Side-chain changes in a minibinder against sulfhydryl oxidase 347L

The target is the putative FAD-linked sulfhydryl oxidase 347L from Iridoviridae.

Target sequence: MTDIDPHIWGPSFWSTYHLYASSYPIHPTPIIMDAARSFVKTIPFTLPCSSCTDHAFAYIKNIQKQDPDLISIVSSKMLFEKFFIDFHNSVNYRLGKPLLPESVARKKWRF

Starting binder sequence: MELEEIAEKIVENFEENKKRKGVELSESDVKVFKIVLKAFFGIFEGRKVRLFYDKDGNLVVEVIPDEQ

Predicted complex (target, then binder):
Amino acid sequence: MTDIDPHIWGPSFWSTYHLYASSYPIHPTPIIMDAARSFVKTIPFTLPCSSCTDHAFAYIKNIQKQDPDLISIVSSKMLFEKFFIDFHNSVNYRLGKPLLPESVARKKWRF
Amino acid sequence: MELEEIAEKIVENFEENKKRKGVELSESDVKVFKIVLKAFFGIFEGRKVRLFYDKDGNLVVEVIPDEQ
């Protein structure tokens, strides 16, 4: 498996994730929640970096241990935004990059 | 690096990562990801992108032309 340097593709994936969360309804329907679950579960397998895949897979699997249906993530716009902010910070922590407090991150990723 | 090269690596890694993790994904899981990946490709190329929901609740991706 050939890894691509994350600094090439990472910023665009982050913009995509945060745009998706910003577009999410405050009160999603079951169909919308199902699609969000599907997306979150597939994130790790789409990353062109094996260590990135491993981190994302473990991160999401750990949430599913206590929340198999990802209710704490997909049940509202605020929760969906928070998931991606926290996920983003978990990656930045691993990379030694600055972390953004939730309020700062919500302001940065308003579309 | 060209978008085509990145797209090819994403596709290759997607299949390899499913094997490595021993995971089966449903047809609908893959369909949702492809929709959001279209947004990624638009954003990576510097295009303006909108995400919204149609009347049935389906996620729609609009990649907006630069100007016309």

All structures and shifts in affinity described here were computed, not measured.

Design 1. Phe14→Glu/Val32→Ile/Tyr53→Ser sharply decreased predicted affinity relative to the starting binder. No reliable pose emerged. Originally, Phe14 in the binder's first helix lay against target Phe45, Val32 in its second helix against Ala35, Ser38 and Phe39, and Tyr53 in its first strand against Pro25 and Ile32. Replacing two aromatic rings with polar groups probably sacrificed hydrophobic contact.

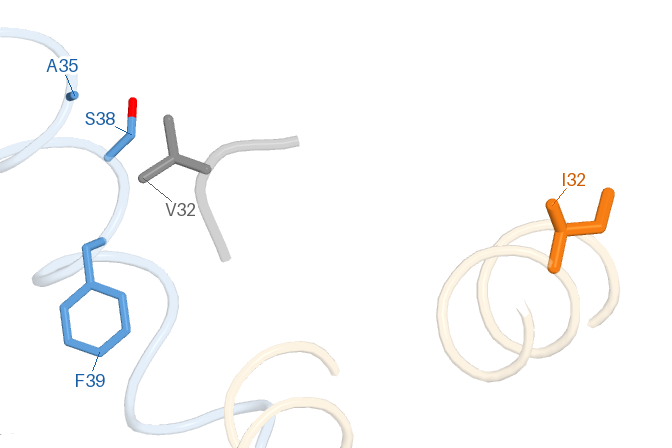
Val32→Ile laid onto the earlier pose near target Ala35, Ser38 and Phe39, with the old side chain gray, the new one orange and target residues blue. Dashes in these pictures mark polar contacts in a single prediction; the text goes by what most predictions agree on, which may be fewer bonds.

Design 2. With Asp29→His/Phe44→Tyr/Leu59→Tyr, predicted affinity fell steeply. Asp29, in the second helix, had hydrogen-bonded to target Ser38, which histidine only grazed. Tyr44 still met target Ile8 and Ser12, and Tyr59, in the second strand, still met Tyr20. The lost hydrogen bond may have contributed.

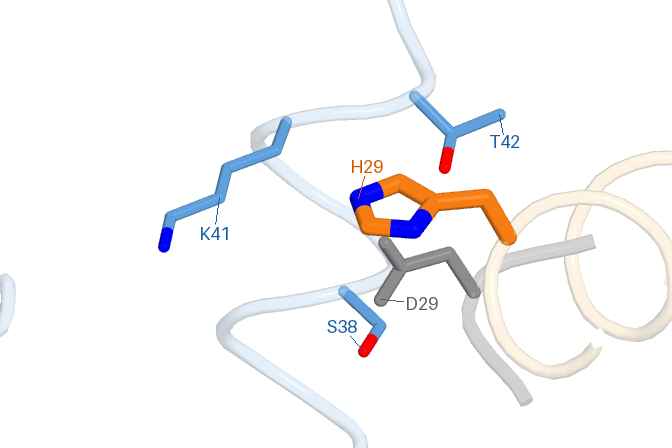
Asp29→His beside target Ser38, Lys41 and Thr42.

Design 3. Lys9→Val increased predicted affinity, and this design became the current lead. Valine kept this first-helix position's contacts with target Thr2 and Ile4 and added Pro48, while binder Glu16 gained a hydrogen bond to the backbone of target Met1. A compact, nonpolar side chain probably suits the Ile4 and Pro48 surface better than a flexible, charged one.

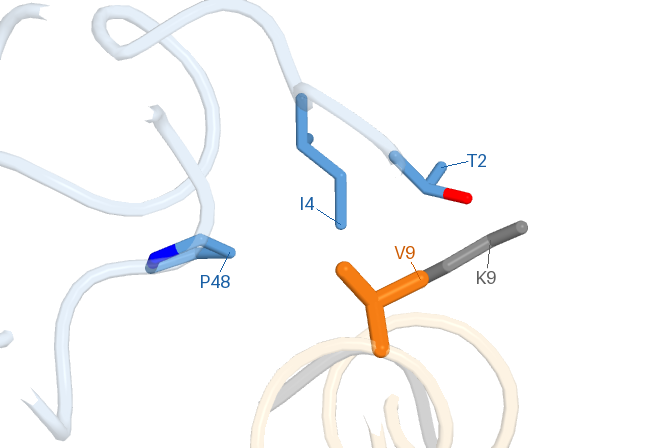
Lys9→Val with target Thr2, Ile4 and Pro48.

Design 4. Leu25→Glu/Phe33→Tyr/Leu51→Gln brought a large decrease in predicted affinity. Leu25, in the loop between the helices, had touched target Phe45, but glutamate found no lasting partner. Tyr33 kept target Thr46 and added Thr42, and Gln51 stayed against Leu19 and Tyr20. Polar replacements for both leucines plausibly suited these nonpolar surfaces poorly.

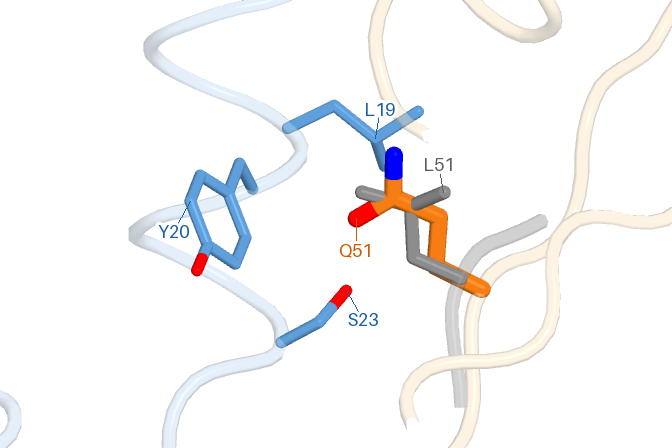
Leu51→Gln near target Leu19, Tyr20 and Ser23.

Design 5. Leu25→Ala/Phe40→Pro/Leu59→Met left predicted affinity far below that of the current lead. The complex could not be modelled with confidence. Phe40 had covered target Trp9, Ser12 and Phe13 from the second helix, and proline, lacking a backbone NH, may have disrupted that helix. Alanine also offered less surface than Leu25 to target Phe45.

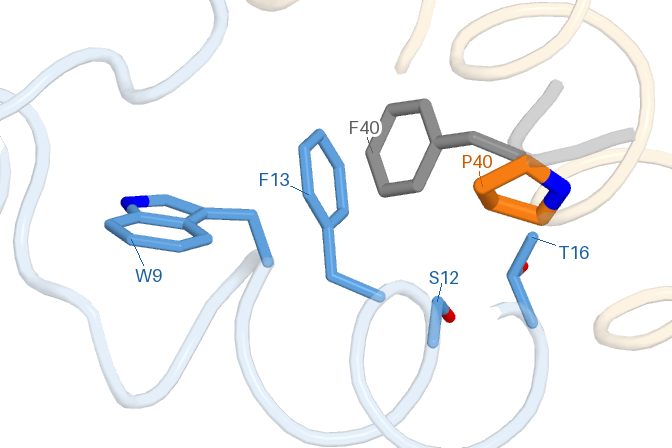
Phe40→Pro near target Trp9, Ser12, Phe13 and Thr16.

Design 6. For Glu16→Phe/Phe40→Leu/Tyr53→Leu, predicted affinity decreased greatly. Again there was no dependable pose. Phenylalanine cannot make Glu16's side-chain hydrogen bond to target Met1, and the leucines replaced broad rings that had faced target Phe13 and Pro25. Any of these differences could have mattered.

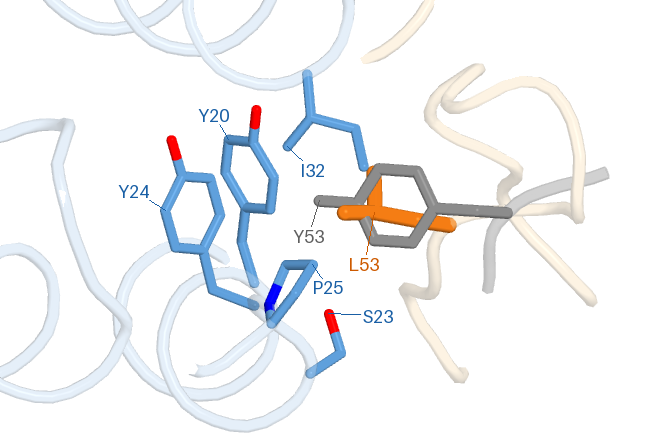
Tyr53→Leu near target Tyr20, Pro25 and Ile32.

Design 7. Glu16→Lys/Asp29→His/Phe44→Tyr lowered predicted affinity. Lys16 lost the hydrogen bond to target Met1, while Tyr44 kept the contacts with Ile8 and Ser12. This time His29 did bond to target Ser38, so losing that bond cannot explain both histidine designs. Both also carried Tyr44, leaving the cause unresolved.

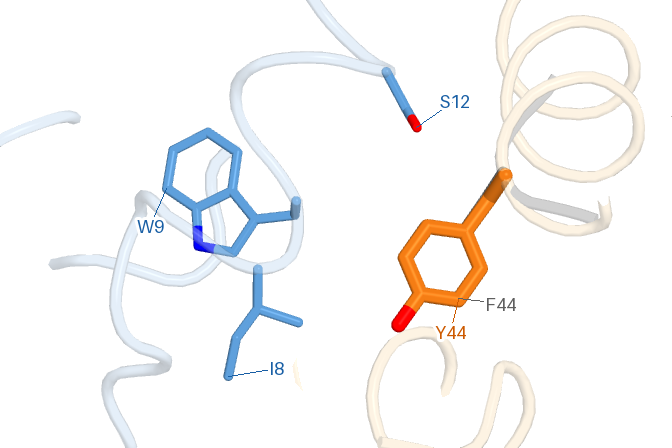
Phe44→Tyr against target Ile8, Trp9 and Ser12.

Design 8. Asn13→Arg/Phe40→Gln/Leu51→Trp raised predicted affinity, and all three changes were carried forward. Arg13, in the first helix, kept a hydrogen bond to the target's Thr2 backbone and added one to Met1, plus a salt bridge with Asp3. Gln40 gave up target Trp9 and Ser12, stayed against Phe13 and hydrogen-bonded to Tyr17 and Thr46. Trp51 retained target Leu19 and Tyr20, reached Phe39 and bonded to the Thr16 backbone. The amide and the indole seem suited to this mix of rings and polar groups, though no single change can be credited.

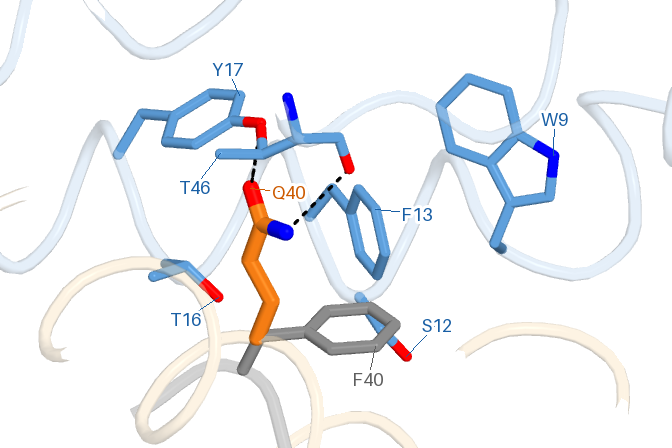
Phe40→Gln among target Trp9, Phe13, Thr16, Tyr17 and Thr46.

Design 9. A large drop in predicted affinity followed Lys21→Gln/Val36→Arg/Arg50→Asn. Gln21 lost lysine's salt bridge with target Asp54, and position 50 lost only a faint contact. In the second helix, Val36 had sat against target Phe39 and Thr46, whereas arginine hydrogen-bonded to Thr42 and the Phe39 backbone. Those bonds may not have repaid the cost of placing a long, charged side chain in a snug site.

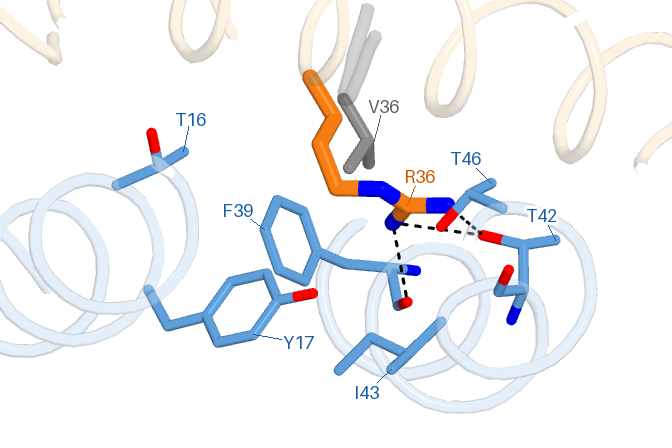
Val36→Arg among target Phe39, Thr42, Ile43 and Thr46.

Design 10. Lys18→Arg/Arg20→Leu/Leu59→Ala decreased predicted affinity severely. No trustworthy pose was obtained. Lys18 had only brushed the target, but Arg20 had formed a salt bridge with Asp54, and Leu59 had rested against Tyr20 and Ala35. Removing that charge and shortening the leucine are both plausible causes.

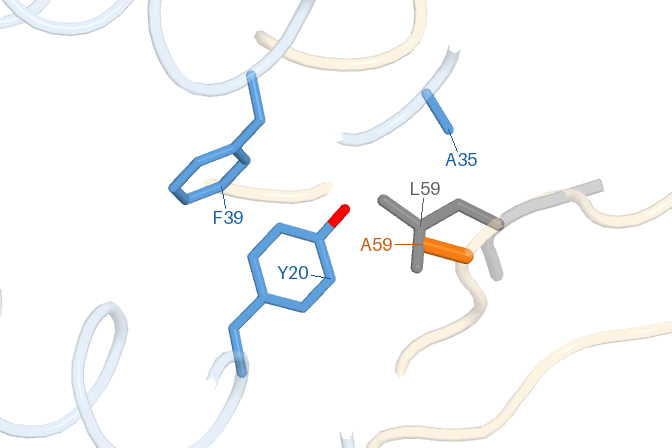
Leu59→Ala near target Tyr20, Ala35 and Phe39.

Design 11. After Leu37→Phe/Gln40→Lys/Tyr53→Ala, predicted affinity was much lower. In the second helix, Phe37 lost leucine's contact with target Thr46. Lys40 still bonded to Thr46 but no longer to Tyr17, perhaps because lysine can only donate hydrogen bonds, whereas glutamine also accepts them. Ala53 kept target Ile32 but lost Pro25.

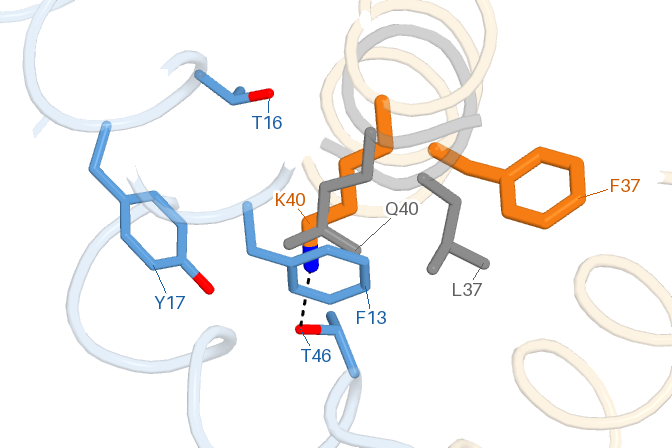
Gln40→Lys and Leu37→Phe near target Phe13, Thr16, Tyr17 and Thr46.

Design 12. Asn17→Asp left predicted affinity essentially unchanged and was not kept. Both side chains lay against target Phe45 from the first helix. Their similar shape probably mattered more than their difference in charge.

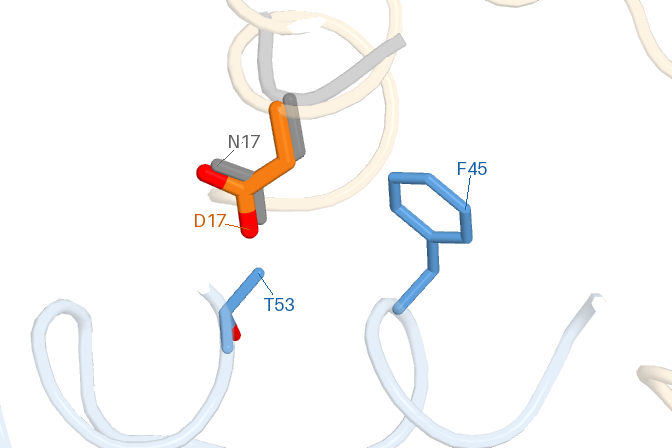
Asn17→Asp beside target Phe45 and Thr53.

Design 13. Ile6→Val/Asp29→Ser/Ile43→Val cut predicted affinity substantially. Val6, in the first helix, kept target Ile4 but lost Pro48. Val43, in the second, kept Ser12 but lost Ser15 and Thr16. Ser29 made neither the hydrogen bond to target Ser38 nor the salt bridge to Lys41 that aspartate made in the current lead. All three shorter side chains lost contacts, so their effects could not be separated.

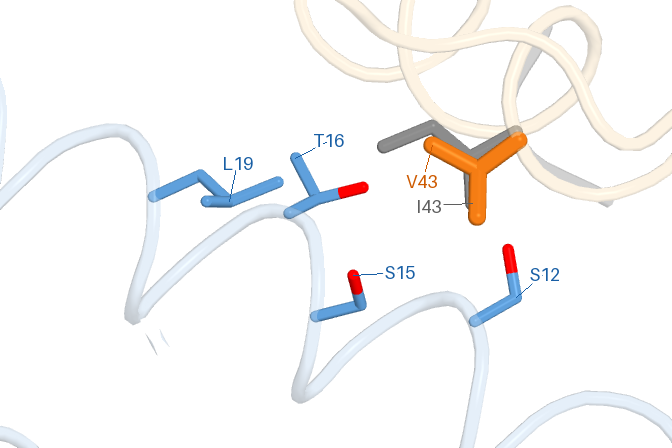
Ile43→Val near target Ser12, Ser15, Thr16 and Leu19.

Design 14. Met1→His made no real difference to predicted affinity and was set aside. The binder's first residue lost its contacts with target Ile4 and Ile8, while binder Glu5 picked up Ile4. This end of the chain appeared to contribute little.

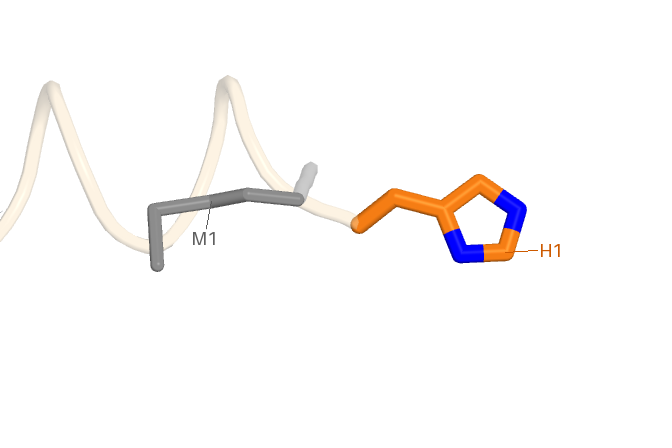
Met1→His, with the old binder laid onto the new pose and no target residue close enough to draw.

Design 15. Lys21→Leu/Ser28→Glu/Gly57→Gln gave an increase in predicted affinity and became the current lead. Leu21, at the end of the first helix, traded the salt bridge with target Asp54 for contact with Phe45 and kept Phe57. Glu28, like serine, only skimmed target Ser38. In the second strand, Gln57 hydrogen-bonded to target Thr29 and lay against Ile31, where glycine had hardly reached the target. Leucine against aromatic rings and the added glutamine could each have helped, but neither was tested alone.

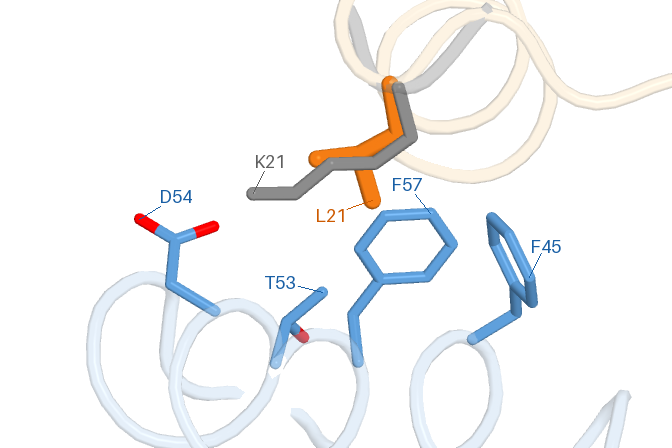
Lys21→Leu near target Phe45, Thr53, Asp54 and Phe57.

Design 16. Asp29→Gly caused a steep decrease in predicted affinity. The hydrogen bond to target Ser38 and the salt bridge to Lys41 both disappeared, and glycine may also have loosened the second helix. This single change showed that the position mattered, consistent with the decreases in designs carrying histidine or serine there.

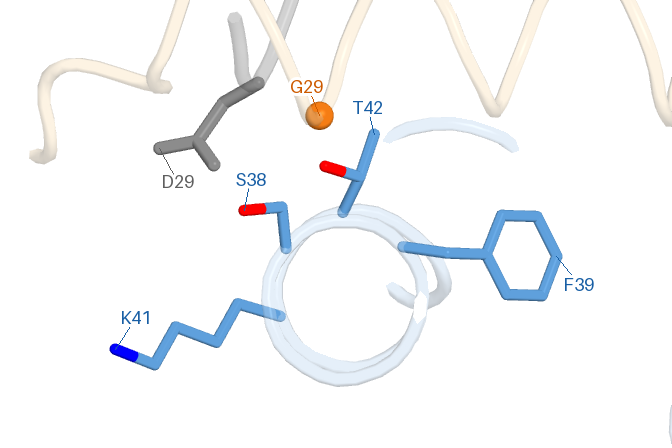
Asp29→Gly near target Ser38, Phe39, Lys41 and Thr42.

Design 17. With Met1→His/Arg13→Met/Ile43→Ala, predicted affinity held about level, and the current lead stayed. His1 kept target Ile4 and Ile8. Met13 still touched target Met1 but lost arginine's bonds to Thr2, Asp3 and Ser50. Ala43 lost target Ser15 and Thr16, though its backbone bonded to Ser12. Arg13 and Ile43 thus seemed less essential than their contacts suggested, which casts doubt on Val43 as the cause in design 13.

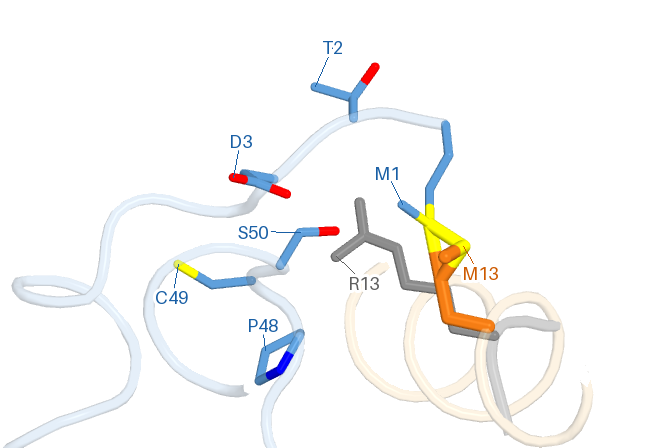
Arg13→Met near target Met1, Thr2, Asp3 and Ser50.

Design 18. Leu3→Val/Asn17→Asp/Val36→Ile barely moved predicted affinity and was not adopted. Position 3 made no stable target contact, Asp17 stayed against target Phe45, and Ile36 matched valine's contacts with Phe39 and Thr46. Binder Asp29 lost its salt bridge to target Lys41, suggesting that this bridge alone did not explain the value of aspartate.

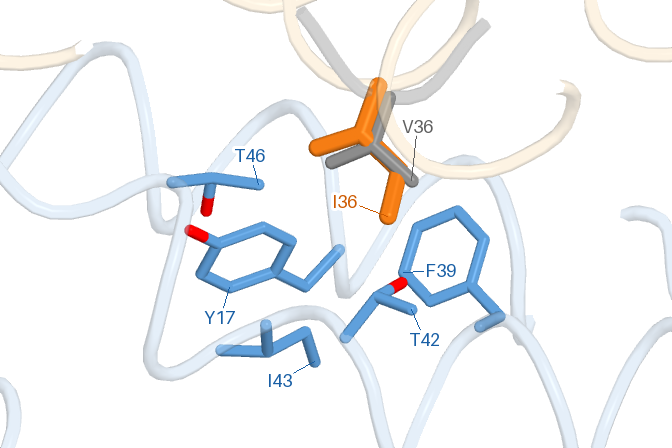
Val36→Ile near target Phe39, Thr42 and Thr46.

Design 19. Glu12→Lys/Asn17→Asp/Val36→Ile produced no clear change in predicted affinity and was not retained. Position 12, in the first helix, had no lasting target partner with either charge. Asp17 and Ile36 again preserved the earlier contacts, so position 36 apparently had room for a slightly larger nonpolar side chain.

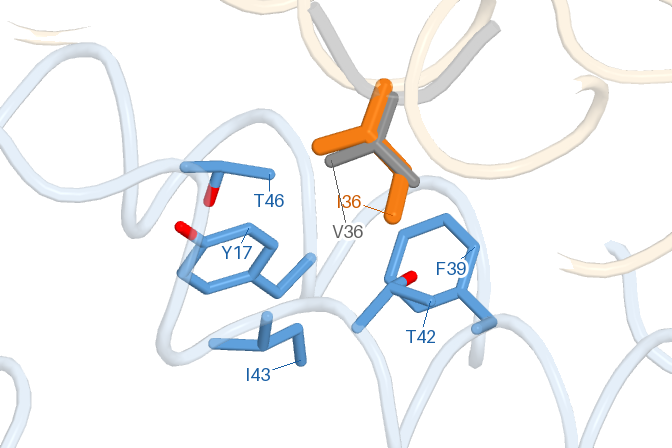
Val36→Ile among target Tyr17, Phe39, Ile43 and Thr46.

Design 15 was the best overall, with a confidently modelled interface and far higher predicted affinity than the starting binder. It carried Lys9→Val/Asn13→Arg/Lys21→Leu/Ser28→Glu/Phe40→Gln/Leu51→Trp/Gly57→Gln.

Final binder sequence: MELEEIAEVIVERFEENKKRLGVELSEEDVKVFKIVLKAQFGIFEGRKVRWFYDKDQNLVVEVIPDEQ

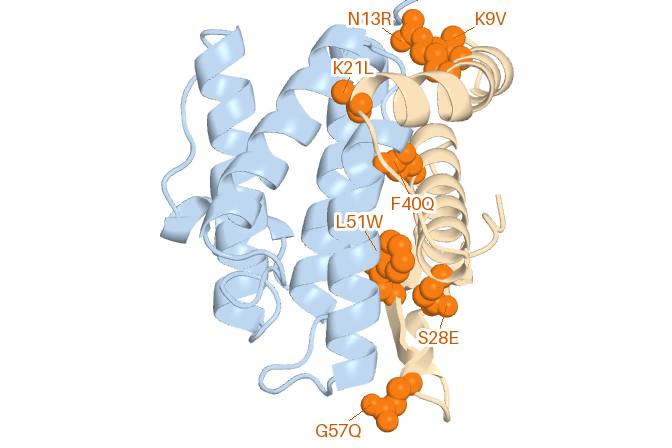
The final complex, with the target pale blue, the binder pale orange and side chains that differ from the start as orange spheres.

The predictions favor a binder that covers this target's nonpolar patches and places polar groups where they have partners. The clearest evidence, from single changes, supports valine at binder position 9, against target Ile4 and Pro48, and aspartate at 29, beside Ser38 and Lys41.

Combined changes suggest nonpolar side chains at binder positions 14, 21 and 25, along target Thr42, Phe45 and Phe57, and valine or isoleucine at 36, against Phe39. They also favor Gln40 for bonding to target Tyr17 and Thr46, Trp51 and Leu59 around Tyr20, Tyr53 against Pro25 and Ile32, Gln57 beside Thr29, and Arg20 opposite Asp54. Binder positions 1, 3, 12, 13, 17 and 43 tolerated at least one substitution.

The predictions argue most directly against glycine at binder position 29. More tentatively, they discourage proline in the second helix, positive charge at 36 or 40, and shrinking the side chains at 25, 53 and 59.